Shaping a minibinder against an Asp23/Gls24 family envelope stress response protein

The starting design is an 83-residue minibinder that lays its third strand alongside a strand of its target, an Asp23/Gls24 family envelope stress response protein, while its helices and loops rest on the surrounding surface. All structures and binding outcomes described here are computed, and none has been measured.

Target sequence: MSTAEQQADPPGVLRRARDRGRIEVFPSVVAAMAGHAAVACYGVMGMSARGLRDGVAQLLRRENLDRGVDVHEVDGQLVIDVYVIVEYGTRITAVAQNLQSTVRFEVQRLLGVPVGEVNVFVQGVHEDTPSG

Starting design: MAVFEHDGRALAIEKDEKTGEYIVYLGKSEDEREFFEKLKKKAKKSLDPASYEKIKEEFKNFVENKNLTAKELIRLAIEEIEK

Modelled complex:
Amino acid sequence: MSTAEQQADPPGVLRRARDRGRIEVFPSVVAAMAGHAAVACYGVMGMSARGLRDGVAQLLRRENLDRGVDVHEVDGQLVIDVYVIVEYGTRITAVAQNLQSTVRFEVQRLLGVPVGEVNVFVQGVHEDTPSG
Amino acid sequence: MAVFEHDGRALAIEKDEKTGEYIVYLGKSEDEREFFEKLKKKAKKSLDPASYEKIKEEFKNFVENKNLTAKELIRLAIEEIEK
């Protein structure tokens, strides 16, 4: 018994005795958190409803941000697909890379669950001035 | 056993009487309404009102993304339940 023979707990912070339990997170909460983190990123104008291009106004409110996020699990890790509208004049690849990093970091930090992938889908470009 | 709601999100805490471990569920109230309503019905012991309000306030802080993590929320809630 010299080696804490509970082999289920080597590196993780998710199921330690100090947590005194385990967490079961529905994908809907992950989606909401990911959407909130995404709209806080520079160059992101809002979330886009999957398959709808004109949902930007609906997706700016907190209760709707998850509609632009798809969450599923692969091999015990989350895969998060984020659908966004970006600001005209930004470098889309830079926005996407920062968004990937921010969403992964915030979800892992806030929920304590491993995130395998964050995929960013740019659904549109929004311009503040109509003529520009 | 208790269920907490804030801003469309729900937190439920259940103790597995066989293992003694806590299982914490996080979801959206509307999307998982049937699940959380069933947990409310299964709650045999209520928290005292002061403990309930403390956990509810911490859940609010978690939902509003005020730098309270799920791990911290779970720890605080379990401590209140075990008082």

Binder residues Y22, V24 and L26 pair through backbone hydrogen bonds with target R22, E24 and F26. The binder's E32, F35 and F36 gather around the ring of target F26, while its F62, T69 and A70 cover a hydrophobic patch formed by target M33, L110 and L111. Each candidate is made from, and compared with, the best design so far, called the working design.

The first candidate is D31→E + F62→L. Binder D31, in a loop, lies against target S28 and near the like-charged D66; F62, in helix 2, rests on target M33 and L111. Predicted affinity decreases, and no reliable binding pose emerges. Leucine may cover the patch less well, and glutamate keeps the negative charge, but their effects cannot be separated.

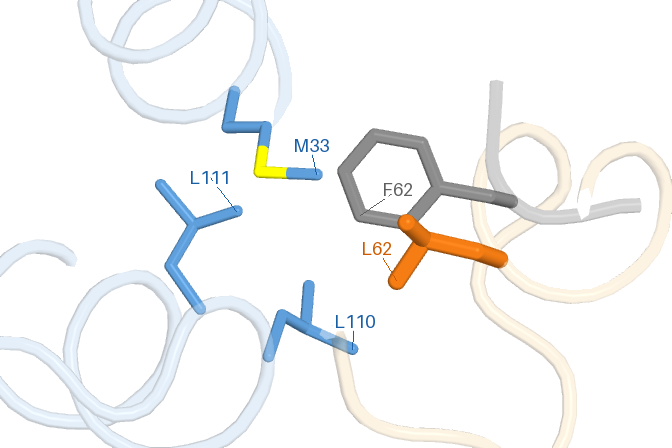
F62→L beside target M33, L110 and L111, with the old side chain gray, the new one orange and target residues blue. Here and below, any dashes link polar atoms that lie close in one sampled model; the description keeps to bonds found in a majority of the models.

R75→E + I78→E alters helix 3, where R75 has no steady target contact and I78 grazes target D19 and R20. The pair is predicted to be damaging and leaves the binder's placement uncertain. Such sparse contacts explain little, although a glutamate near target D19 might be repelled.

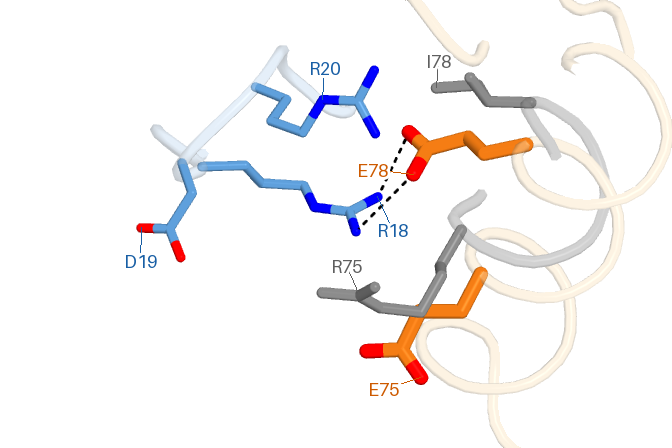
R75→E + I78→E with target R18, D19 and R20.

L26→M + K28→H changes strand 3. Besides pairing through its backbone, L26 touches target I23, while K28 meets target S28 and forms a salt bridge with target D66. This candidate is expected to reduce affinity, and its complex cannot be modelled with confidence. A mostly neutral histidine would probably weaken the salt bridge, though methionine may also contribute.

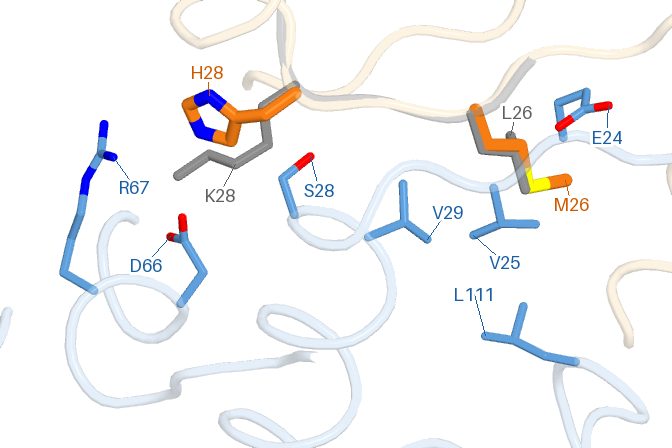
L26→M + K28→H near target E24, V25, S28, V29 and D66.

T69→S removes a methyl group from a loop residue that leans on target L110. Predicted affinity decreases, with no dependable pose. The methyl may supply useful nonpolar contact or steady the loop.

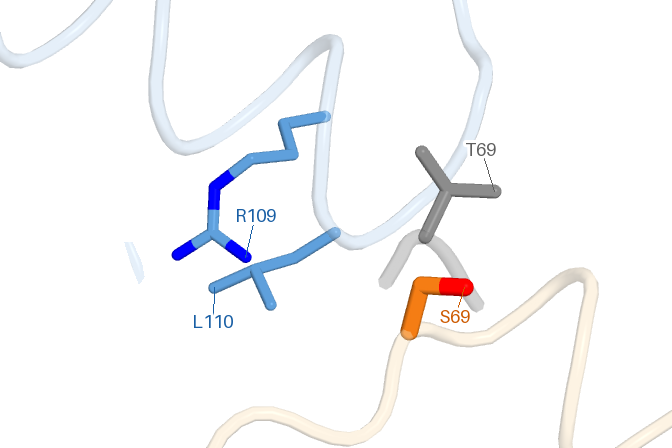
T69→S beside target R109 and L110.

G27→Y puts a large ring in strand 3, where glycine only brushes target F26, S28 and V29. The substitution is predicted to be damaging. The binder's position becomes unclear, perhaps because tyrosine lacks room so close to the paired strands.

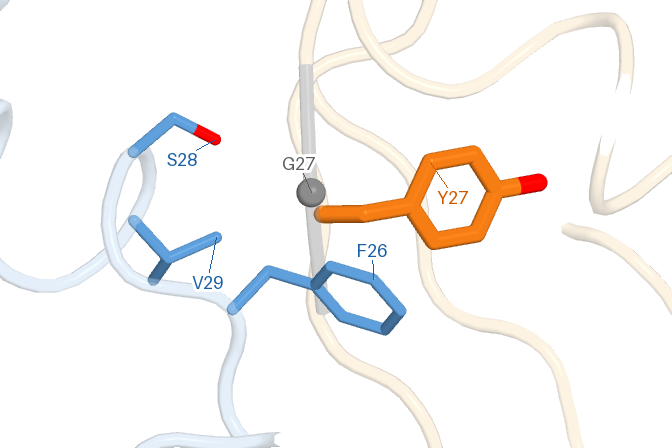
G27→Y with target F26, S28 and V29.

A70→F enlarges a helix 3 residue that touches target L111 and shares a backbone hydrogen bond with target L110. It is predicted to be tolerated, without clear gain, so the start remains the working design. The ring adds contact with target I23 and V25, and binder E21 meets target G21. However, binder L26 leaves target I23 and binder F62 leaves target L111, so gains and losses may cancel.

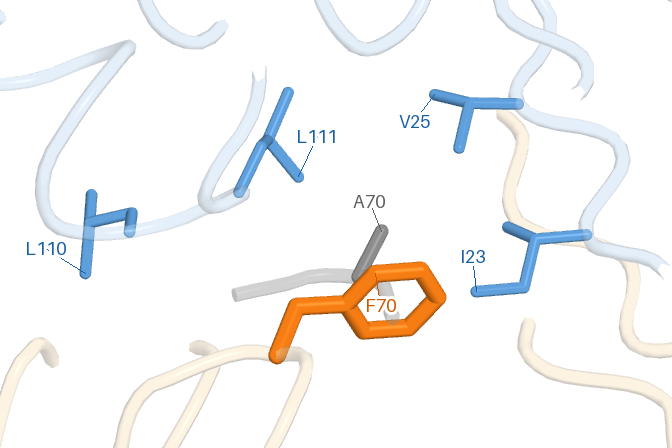
A70→F among target I23, V25, L110 and L111.

E32→M replaces a loop glutamate that lies against target F26 and hydrogen-bonds to target S28. Predicted affinity decreases sharply, and no convincing pose is found. Methionine offers nonpolar surface but cannot reproduce the carboxylate's hydrogen bond, which suggests that this polar contact matters.

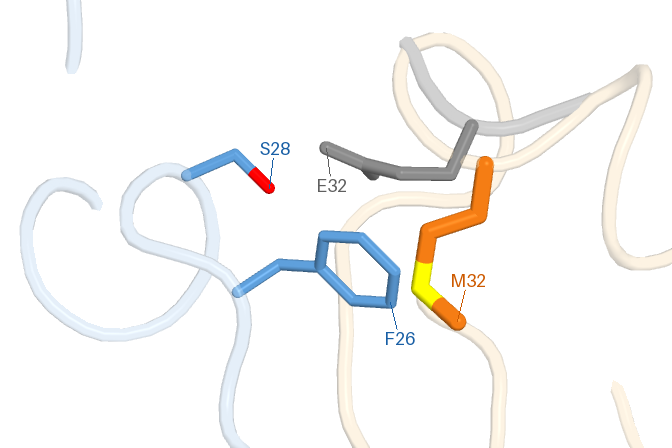
E32→M laid onto the earlier design's pose, with target F26 and S28.

A70→L + E79→Y changes the alanine beside target L110 and L111, along with a helix 3 glutamate lacking any steady target partner. The pair is predicted to be advantageous and becomes the working design. L70 keeps alanine's contacts, Y79 makes no lasting ones, and the shifts elsewhere match those with A70→F. Leucine may fit the patch better, but the contacts do not explain the gain, and neither substitution can be credited alone.

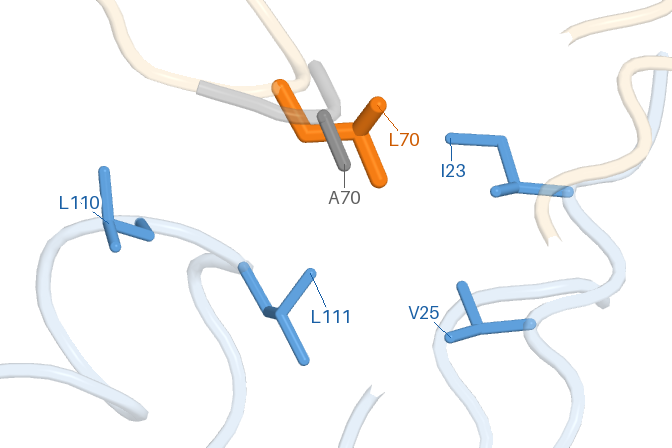
A70→L among target I23, V25, L110 and L111.

K71→D reverses the charge of a helix 3 residue that just reaches target G112. Predicted affinity increases, and the substitution is kept. D71 forms a salt bridge with target R16, and binder Y22 gains a backbone hydrogen bond with target R20. An acid probably suits this arginine-rich stretch better than a lysine does.

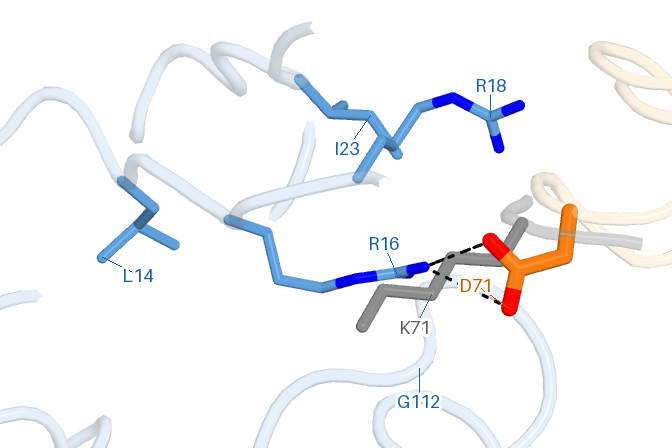
K71→D with target R16, R18 and G112.

Y22→G + V24→D acts on the paired strand. Y22 bonds to the backbone of target R20 and R22; V24 bonds to that of target R22 and E24 and rests on target I23. The candidate is expected to reduce affinity greatly, and it yields no trustworthy pose. Glycine and aspartate are both poor strand formers, so either could undermine the pairing even though the bonding backbone atoms remain.

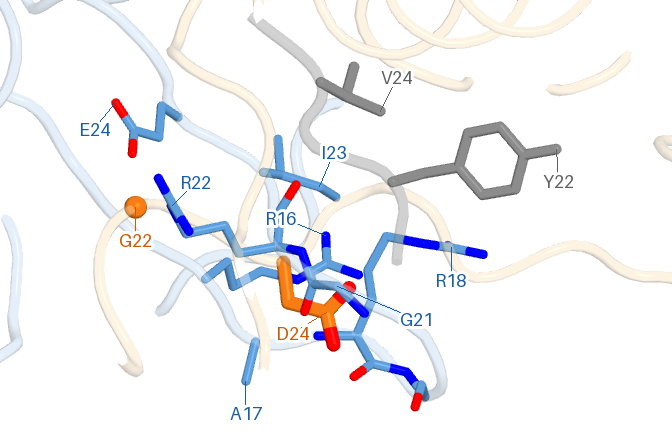
Y22→G + V24→D laid onto the earlier design's pose, with target G21, R22, I23 and E24.

In F62→Y + D71→L, the phenylalanine being replaced now sits on target M33 and L110, and the aspartate pairs with target R16. Together they are predicted to be severely damaging. Y62 retains the packing and adds a hydrogen bond to the backbone of target L110, whereas L71 loses the salt bridge and merely skims target I23. The lost charge pair is the likelier cause, although a cost from tyrosine cannot be excluded.

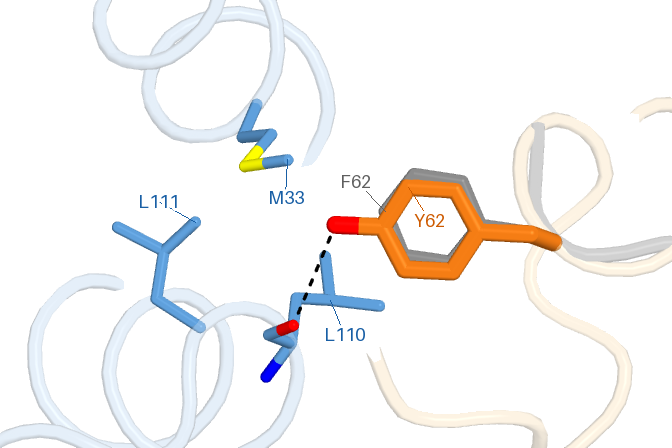
F62→Y beside target M33, L110 and L111.

R9→Y exchanges a strand 2 arginine in marginal contact with target V29, A32 and R62. It is expected to enhance affinity and joins the working design. Y9 settles onto target V29 and A32, and binder K66 gains contact with target L110, although binder K28 loses its salt bridge to target D66. A ring plausibly covers this nonpolar helix surface better than a flexible, charged chain.

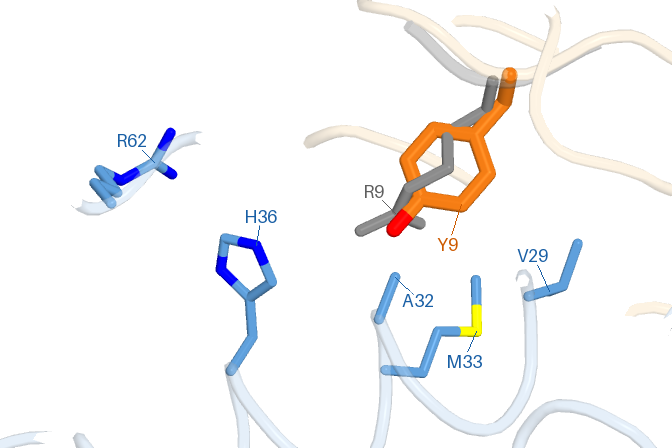
R9→Y with target V29, A32, M33, H36 and R62.

V24→M + F36→I changes the strand valine over target I23 and a helix 1 ring that touches target F26. Predicted affinity decreases. M24 preserves valine's contacts, but I36 no longer engages the target. Binder Y25 now meets target F26, apparently without compensating for the lost aromatic contact, though methionine may carry its own cost.

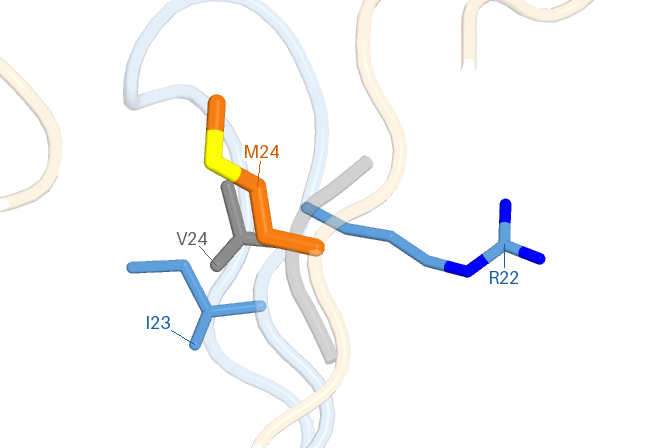
V24→M beside target R22 and I23.

D31→M + L68→M involves two loop residues: D31 lies on target S28 near target D66, and L68 lightly touches target L110. Predicted affinity is essentially unchanged, and neither substitution is kept. Both methionines make the same contacts as their predecessors. The like-charge pairing disappears without evident benefit, suggesting that it costs little.

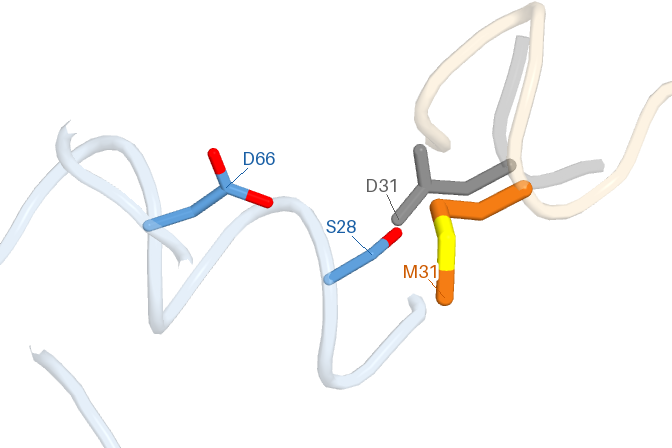
D31→M with target S28 and D66.

I74→V + R75→D alters neighbors in helix 3, where I74 rests on target I23 and R75 has no consistent target partner. This candidate is predicted to be advantageous and is carried forward. V74 touches target R18 and I23, D75 forms a salt bridge with target R18, and binder L70 now reaches target I23. Charge matching and adjusted packing may both help. The earlier acid at position 75 was longer and came with I78→E in a different background, any of which could explain the contrast.

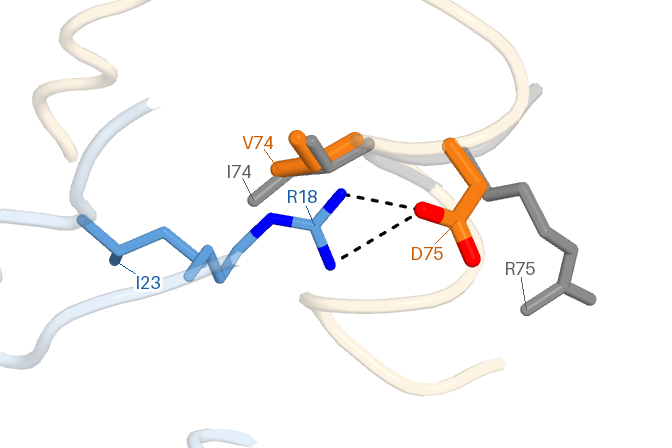
I74→V + R75→D beside target R18 and I23.

D71→Q + D75→Y neutralizes two binder acids, the former paired with target R16 and R18 and the latter with R18. The change is expected to reduce affinity. Q71 still hydrogen-bonds to both arginines, but Y75 hardly reaches target R18, and binder V74 loses contact with it. Neutral partners appear to be poorer matches here than carboxylates.

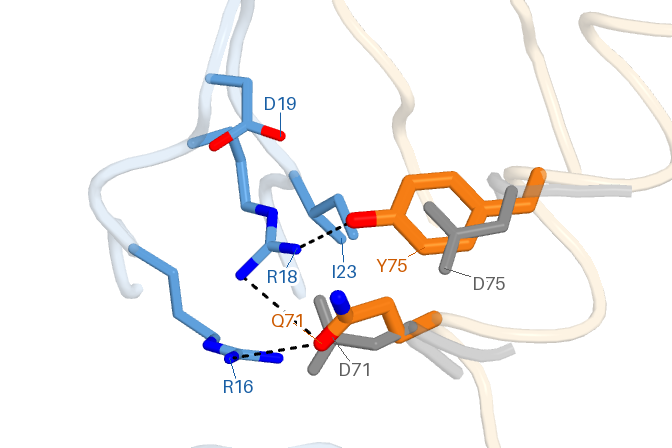
D71→Q + D75→Y with target R16, R18, D19 and I23.

The best design of the series carries R9→Y + A70→L + K71→D + I74→V + R75→D + E79→Y. It ranks far above the start in predicted affinity, and its interface is modelled with confidence.

Final design: MAVFEHDGYALAIEKDEKTGEYIVYLGKSEDEREFFEKLKKKAKKSLDPASYEKIKEEFKNFVENKNLTLDELVDLAIYEIEK

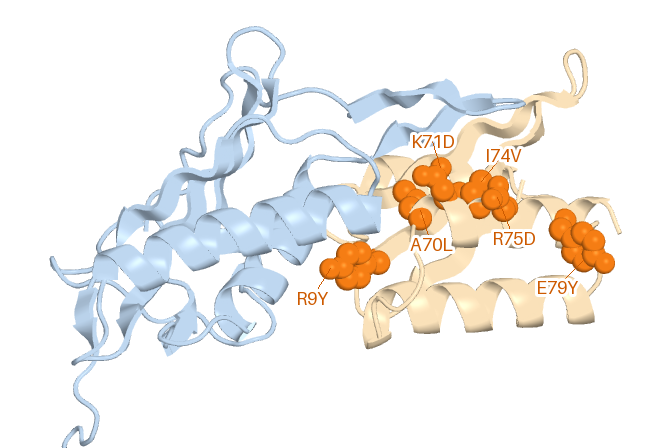
The final complex, with the target pale blue, the binder pale orange and side chains that differ from the start as orange spheres.

Against this target, the predictions favor a binder strand that pairs with target R20 through F26, using strand-forming residues at binder positions 22, 24 and 26, with glycine preferred to tyrosine at 27. Around target F26 and S28, they favor keeping the binder's aromatic F35 and F36 and its hydrogen-bonding E32. The nonpolar surfaces are best covered by binder Y9 on target V29, A32 and M33, binder F62 on target M33, and aliphatic residues at binder positions 70 and 74 on target I23, with threonine retained at 69. Aspartates at binder positions 71 and 75 complement target R16 and R18.

The predictions disfavor removing those acids or E32, putting poor strand formers in the paired strand, and trading the rings at binder positions 36 and 62 for smaller side chains. Several of these preferences rest on paired substitutions, so they are firmer for the combinations than for any one residue.